The target is the bacterial dual-action ribosomal maturation protein DarP.

Target sequence: MHDENMYEENDEIAKSKSQVKREMQHLRDLGEELVDLPLVSLKKFGFAESLHDSIILAQGLKREALRRQIQHIGKLLREEDDAAIRQMLSQISQPQRNELKAFHEIEQWRDKLLNGDDEVISQAVSRFQDADRQHLRQLVRNARKEHSQEKPPKYARLLFQYLKGLKD

Starting minibinder: MLSREDVEEIIWYLFVIYRRAKKRGDEELARAALRLAAEVIRKYGFSDGEFEAYVYGDWRPEYSRFLDLAKRLAAQ

Backbone model:
């Protein structure tokens, strides 16, 4: 019960204001890291639909709109266990982060191929130097067939793995 | 004795049963499919991993919601 408590109290008040500012910046930084994650990784966090969708929306934005969306995501993250999120992300090095971005690219190509026509296949052959056009067409055809038959997405998995192997 | 792929297929077909039951208003069958999926998850500790990402189109959000419900039920 000494004068040091008064100094710490004043420091705590100033730190509280500075801490709030730093915590909001930290939450915005955390939001930026989440925006860089592929869908598979992002879903592992189990976010509520509103937060999840907000992060996905940010992935299609640029400049000022992206900054505002990151601020929104930061506010939503205040209601989350940000320590748990940060711990999950802290295991991600820059090489691992680059790997996750590559995974996200593969997800986007797989979805584009499954929803597109032969032009998308031609685009994929151009993007992936060693890609076999006939093999891609077969995988896409089989994945669409299994989907229409309500079967497990075995060919969708094979298509993903094929594209992933080409990128390495 | 069940492989991860076996568990994935079981969960998938329970989802198909659930989805069909919901579409025709058979809430009893839908709840049974969900309960069975929860039991499979409880027994094998199913982690979706990458399987959910392989589901595409309008089925992906439906599957994700089914899986979330089953996981919550399994946690009870």
């Amino acid at each position: 019960m000494h004068d040091e408590n008064m100094y710490e109290e004043n420091d705590e008040i100033a730190k509280s204001k500075s801490q709030v500012k730093r915590e909001m910046q930290h939450l915005r930084d955390l939001g930026e890291e989440l925006v860089d994650l592929p869908l598979v990784s992002l879903k592992k966090f189990g976010f509520a639909e509103s937060l999840h969708d907000s992060i996905i929306l940010a992935q299609g934005l640029k400049r000022e709109a992206l900054r505002r969306q990151i601020q929104h995501i930061g506010k939503l993250l205040r209601e989350e266990d940000d320590a748990a999120i940060r711990q999950m992300l802290s295991q991600i090095s820059q090489p691992q982060r680059n790997e996750l971005k590559a995974f996200h690219e593969i997800e986007q190509w797989r979805d584009k191929l499954l929803n597109g026509d032969d032009e998308v296949i031609s685009q994929a052959v151009s993007r992936f130097q060693d890609a076999d056009r006939q093999h891609l067409r077969q995988l896409v055809r089989n994945a669409r067939k299994e989907h229409s038959q309500e079967k497990p997405p075995k060919y969708a998995r094979l298509l993903f793995q094929y594209l992933k192997g080409l990128k390495d | 004795m069940l492989s991860r792929e076996d568990v994935e297929e079981i969960i998938w077909y329970l989802f198909v049963i659930y989805r069909r039951a919901k579409k025709r208003g058979d809430e009893e069958l839908a709840r049974a499919a969900l309960r069975l999926a929860a039991e499979v998850i409880r027994k094998y500790g199913f982690s979706d991993g990458e399987f959910e990402a392989y589901v595409y189109g309008d089925w992906r959000p439906e599957y994700s919601r089914f899986l979330d419900l089953a996981k919550r039920l399994a946690a009870q």

Nothing here was measured: all structures and effects on binding are computed predictions.

## Mutant 1: p.Asp58Gly and p.Trp59Ile

This pair seemed to lower predicted affinity. Binder Trp59, in helix 4, had rested against target His147 and Glu150. Ile59 met target Arg110 and Ala156 instead, while Gly58, replacing an unengaged loop aspartate, only grazed the target. The binder moved, and its Glu52 lost a salt bridge to target Lys43. A flat aromatic side chain may fit position 59 better than a branched one.

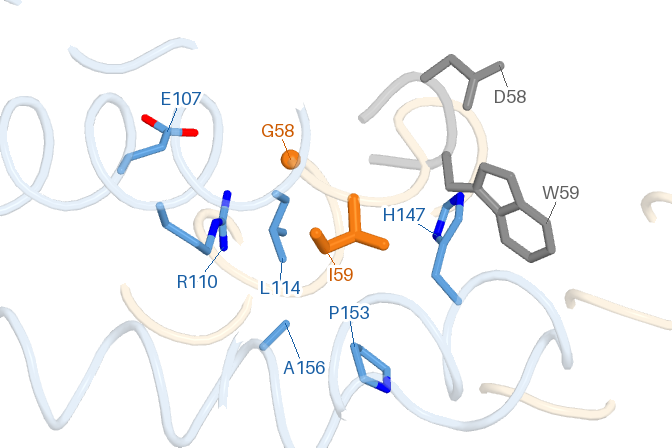
The p.Asp58Gly and p.Trp59Ile sites near target Arg110, His147 and Ala156, with the old binder overlaid on the new pose (old side chains gray, new orange, target blue). Only one of the repeated predictions is pictured each time, with dashes for its possible hydrogen bonds; the description keeps to bonds found in a majority of the models.

## Mutant 2: p.Tyr13Phe and p.Arg60Ile

Predicted recognition of DarP was far poorer than in the working design, still the starting sequence. No reliable placement emerged. Binder Tyr13 had touched target Pro152, and binder Arg60 had paired with target Asp111. Losing that charge pair is a plausible cause, though the missing tyrosine hydroxyl could also matter.

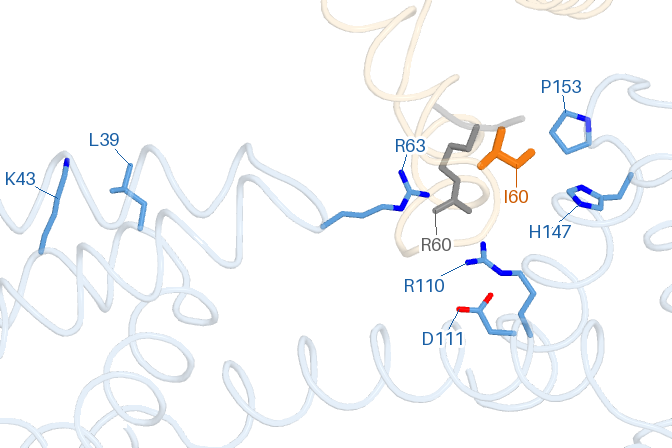
The p.Arg60Ile site with target Leu39, Arg110 and Asp111.

## Mutant 3: p.Glu8Val and p.Phe51Tyr

Modelling placed this mutant about level with the working design, which was retained. Val8, in helix 1, gave up the salt bridge to target Arg157, but binder Glu50 took it over, perhaps compensating. Tyr51, in helix 3, kept the contact with target Pro153 and also reached Pro152.

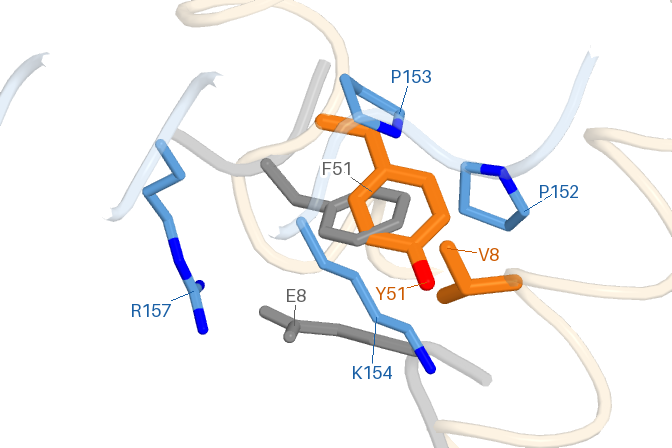
The p.Glu8Val and p.Phe51Tyr sites with target Pro152, Pro153 and Arg157.

## Mutant 4: p.Tyr56Phe and p.Asp58Glu

These loop mutations neither helped nor hurt predicted binding appreciably and were not kept. Phe56 lay against target Leu114 and His147, as tyrosine had, and added Ala156, suggesting that the hydroxyl was dispensable. Neither acid at binder position 58 held a lasting contact.

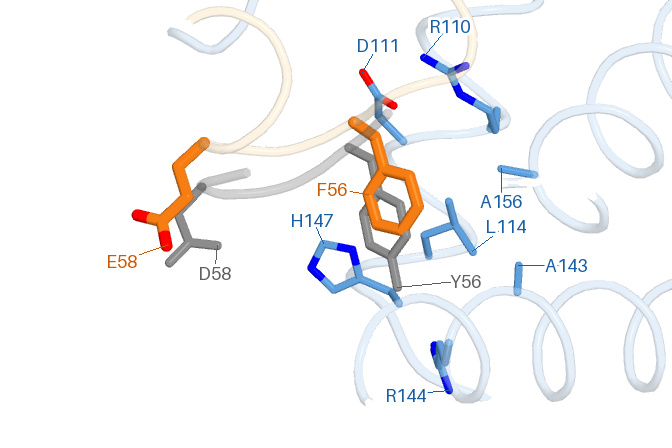
The p.Tyr56Phe and p.Asp58Glu sites with target Leu114, His147 and Ala156.

## Mutant 5: p.Glu8Lys and p.Arg65Tyr

Computed affinity appeared to fall. Lys8 put a positive charge beside target Arg157, replacing attraction with likely repulsion. Tyr65, in helix 4, lost the arginine's salt bridge to target Glu49 and found no substitute. Either lost pairing could account for the decline.

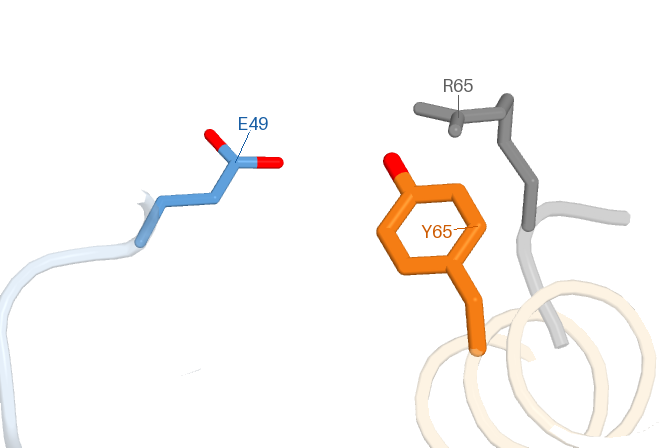
The p.Arg65Tyr site with target Glu49.

## Mutant 6: p.Phe51Tyr and p.Trp59Phe

Predicted recognition improved, and this mutant became the working design. Both new rings kept their predecessors' target partners: Pro153 for Tyr51, and His147 and Glu150 for Phe59. Nearby, binder Asp58 gained a hydrogen bond to target His147, binder Tyr56 reached target Arg110, and binder Arg60 switched from target Asp111 to Glu107. The smaller ring at 59 may have let the loop settle, although that mutation was never tested alone.

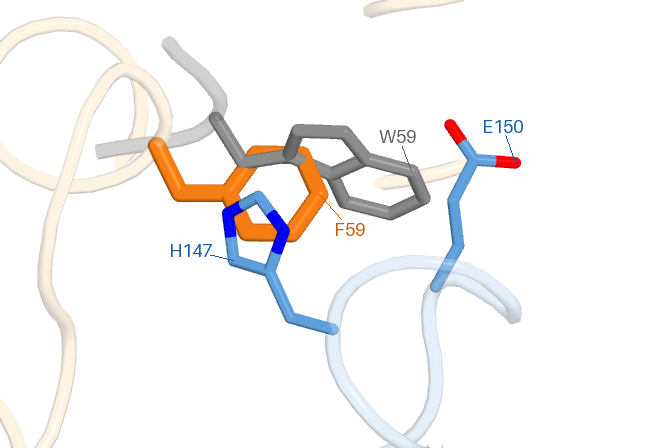
The p.Trp59Phe site with target His147 and Glu150.

## Mutant 7: p.Asp58Arg and p.Arg60Asn

The prediction put this mutant far below the working design. Asn60 lost the salt bridge to target Glu107. Arg58 claimed that partner and hydrogen-bonded to target His104, abandoning the aspartate's bond to His147. The binder changed position, separating its Tyr51 from target Pro153 and its Glu52 from target Lys43. Moving the positive charge along the chain apparently could not preserve the wider interface.

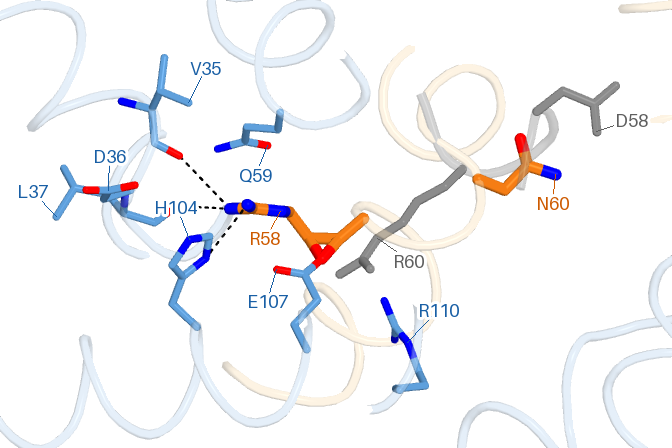
The p.Asp58Arg and p.Arg60Asn sites near target His104 and Glu107, with the old binder overlaid on the new pose.

## Mutant 8: p.Arg20Glu and p.Tyr56Phe

This combination hurt modelled binding. Binder Arg20, in helix 1, had formed a salt bridge with target Glu150, which Glu20 could not do. Phe56 kept all the tyrosine's contacts and had been tolerated in mutant 4, so the charge reversal is the likelier cause.

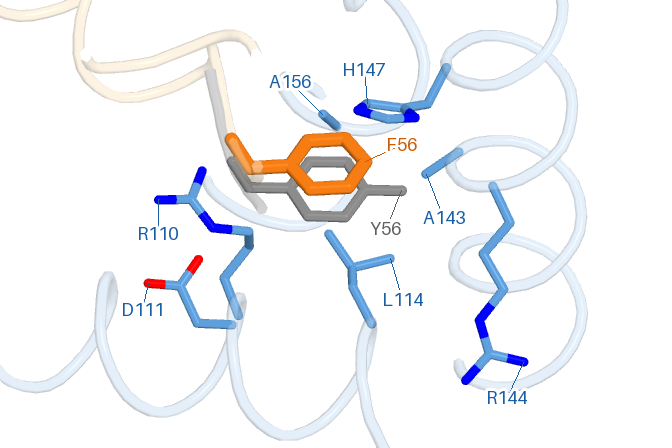
The p.Tyr56Phe site with target Arg110, Leu114, His147 and Ala156.

## Mutant 9: p.Arg20Phe and p.Tyr51Ser

Predicted affinity dropped sharply, and the model could not dock the binder convincingly. Phe20 removed a charge that had paired with target Glu150, while Ser51 removed the ring that had covered target Pro153. Aromatic rings often stack well against proline, so both losses may have contributed.

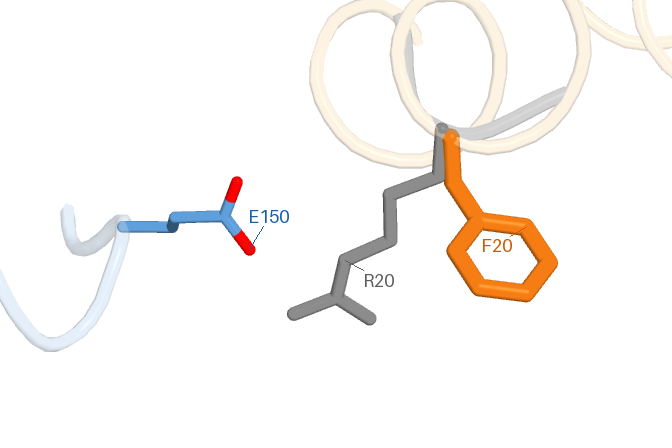
The p.Arg20Phe site near target Glu150, with the mutant overlaid on the earlier pose.

## Mutant 10: p.Glu9Arg and p.Arg20Lys

Recognition was predicted to be poorer than in the working design. Yet Arg9 still touched target Pro152, and Lys20 still paired with target Glu150, so the contacts do not explain the result. Added positive charge near this lysine-rich stretch of DarP is one possibility.

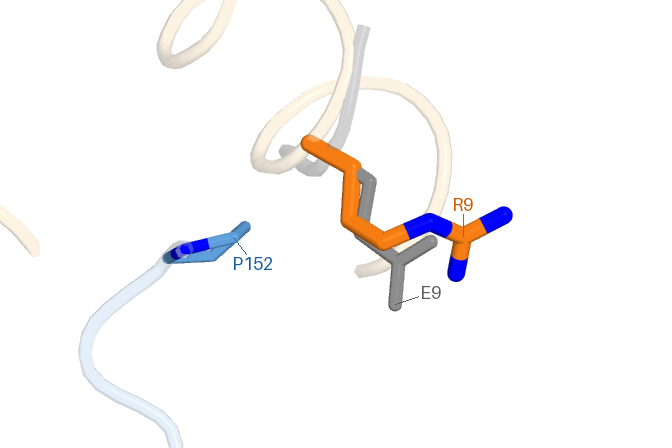
The p.Glu9Arg site with target Pro152.

## Mutant 11: p.Ala53Glu and p.Tyr56Ser

This mutant fell below the working design in predicted binding. Binder Ala53 had nestled against target Phe103. Glu53 instead hydrogen-bonded to the backbone of target Val40 and sat near Glu107, another acid. Ser56 only brushed the surface around target Leu114 and His147 that tyrosine had covered. Charge repulsion and lost nonpolar contact are both plausible costs.

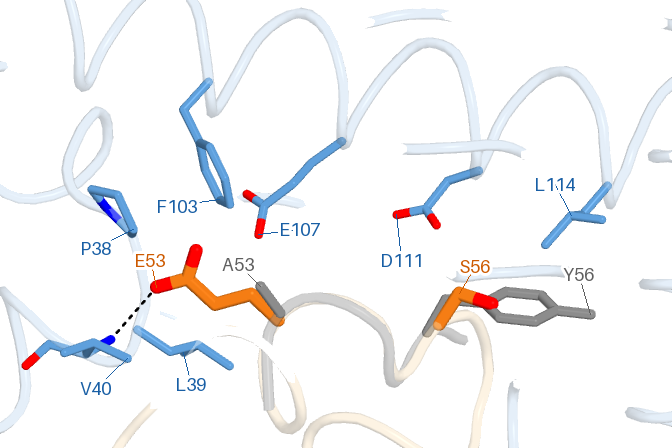
The p.Ala53Glu and p.Tyr56Ser sites with target Val40, Phe103, Glu107 and Leu114.

## Mutant 12: p.Glu9Lys and p.Arg19Gln

These mutations badly hurt predicted binding, leaving no trustworthy model of the complex. Binder Arg19 had paired with target Glu150, a salt bridge that neutral glutamine cannot make. Lys9 again reversed the charge beside target Pro152. Helix 1 may need both original charges, but their effects were not separated.

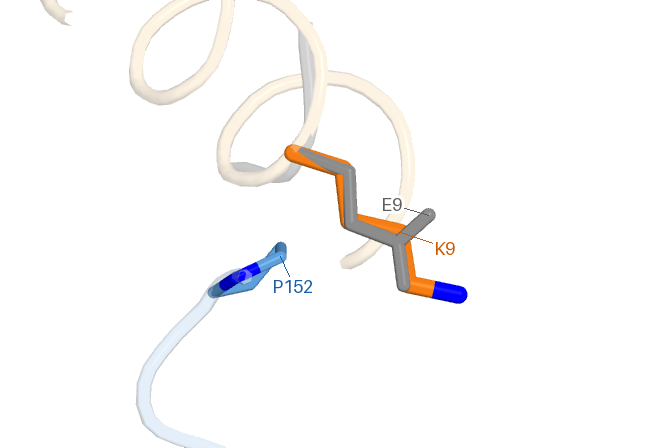
The p.Glu9Lys site near target Pro152, with the mutant overlaid on the earlier pose.

## Mutant 13: p.Tyr56Pro and p.Arg60Lys

Computed affinity rose, making this the new working design. Pro56 retained target Leu114 and His147, exchanging Arg110 and Ala156 for Pro153, and the backbone of binder Gly57 gained a hydrogen bond to target Asp111. Lys60 let go of target Leu39 but preserved the salt bridge to Glu107. Proline may have steadied the loop while lysine supplied the needed charge, though neither can be credited alone.

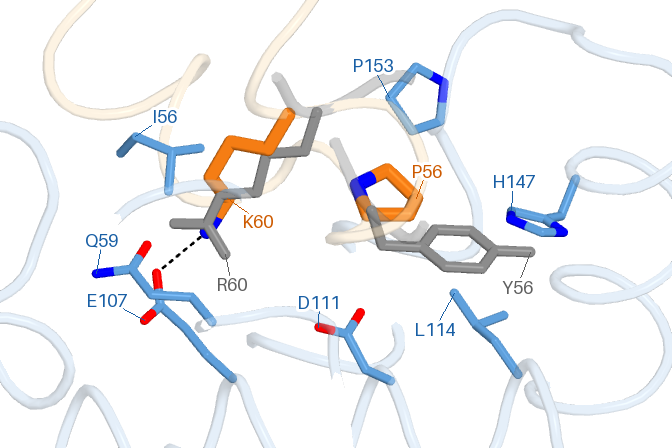
The p.Tyr56Pro and p.Arg60Lys sites with target Glu107, Leu114, His147 and Pro153.

## Mutant 14: p.Gly49Glu and p.Ala53Pro

Predicted recognition roughly equalled that of the working design, which stayed in place. Binder Glu49, in helix 3, leaned on target Val40, which glycine had only skimmed. Pro53 lost the alanine's contact with target Phe103. A small gain and a small loss may have cancelled.

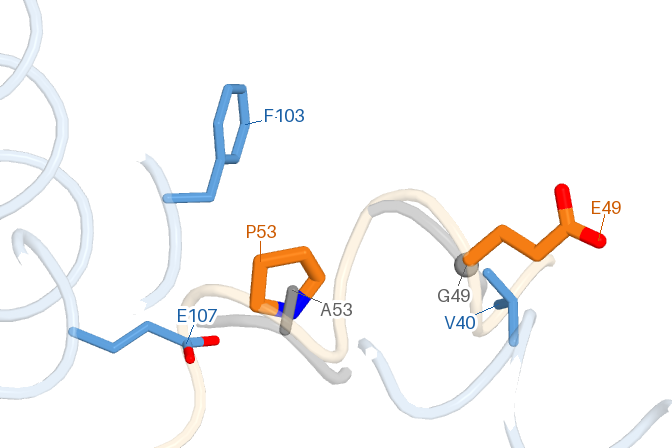
The p.Gly49Glu and p.Ala53Pro sites with target Val40, Phe103 and Glu107.

## Mutant 15: p.Ala53Pro and p.Arg65Lys

Modelling placed this pair far below the working design. Binder Arg65 had bridged target Glu49 and Asp53, but Lys65 held neither. The binder shifted, and its Pro53 also lost touch with the target. Since Pro53 was tolerated in mutant 14, suspicion falls on lysine, which lacks arginine's reach and broad hydrogen-bonding tip.

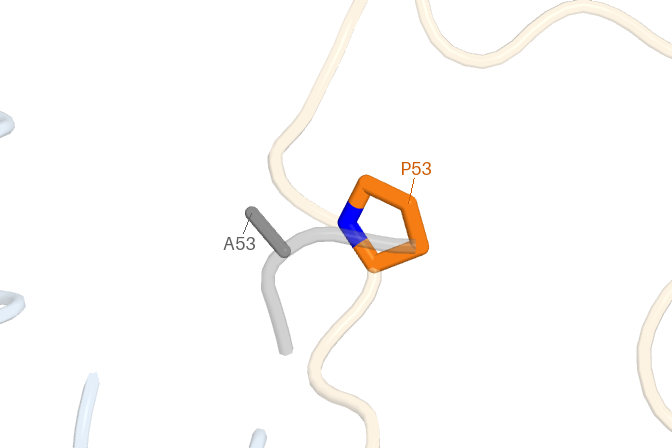
The p.Ala53Pro site, with the old binder overlaid on the new pose and no target residue near enough to draw.

## Mutant 16: p.Glu52Met and p.Ala53Pro

These mutations made little difference to predicted binding and were not adopted. Met52 gave up the glutamate's contacts with target Leu39 and Lys43, but binder Asp68 paired with Lys43 instead, possibly covering the loss. Pro53 this time met target Phe103 and Phe160.

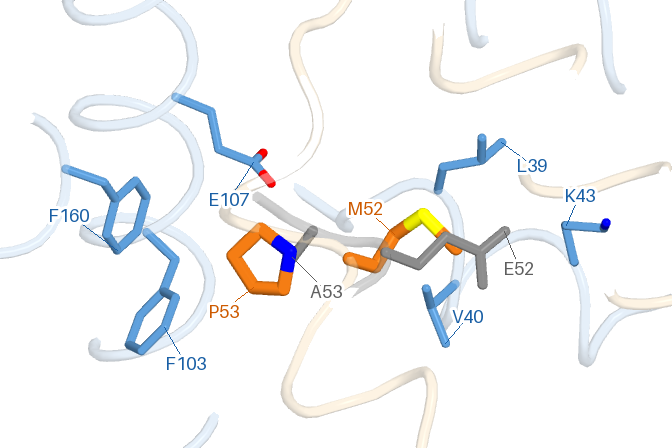
The p.Glu52Met and p.Ala53Pro sites with target Leu39, Lys43, Phe103 and Phe160.

## What the predictions favor

The best design was mutant 13, carrying p.Phe51Tyr, p.Tyr56Pro, p.Trp59Phe and p.Arg60Lys. Its interface was confidently modelled, and its predicted binding far surpassed that of the starting design.

Final sequence: MLSREDVEEIIWYLFVIYRRAKKRGDEELARAALRLAAEVIRKYGFSDGEYEAYVPGDFKPEYSRFLDLAKRLAAQ

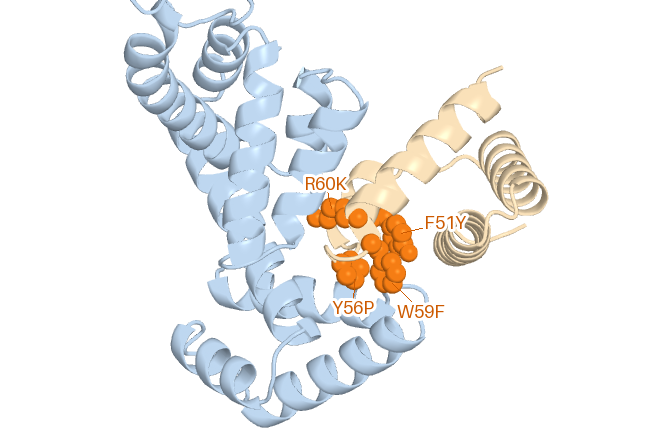
The whole final complex, with the target pale blue, the binder pale orange and the changed side chains as orange spheres.

The predictions favor rings against the target's Glu150–Pro153 loop and neighboring helices. Binder Trp12 and Tyr13 sat against that loop, and binder Tyr54 against target Arg157, Phe160 and Gln161, although Trp12 and Tyr54 were never varied. Positions 51 and 59 appear to want aromatic side chains, with tyrosine and phenylalanine the preferred pairing. Position 56 suits proline or an aromatic ring against target Leu114 and His147, and position 53 a small nonpolar residue near target Phe103.

Matched charges surround these contacts. The models favor binder Arg19 and Arg20 facing target Glu150, lysine or arginine at 60 facing target Glu107, and specifically arginine at 65 facing target Glu49 and Asp53. Binder Asp58 hydrogen-bonded to target His147 and binder Glu9 paired with target Lys154, while the acids at 8 and 52 seemed replaceable when another acid took over.

Because mutations came in pairs, the cautions are inferences: avoid positive charge at binder positions 8, 9 and 58, an acid at 53, serine at 51 or 56, isoleucine at 59, neutral residues at 19 or 60, and replacing arginine at 20 or 65.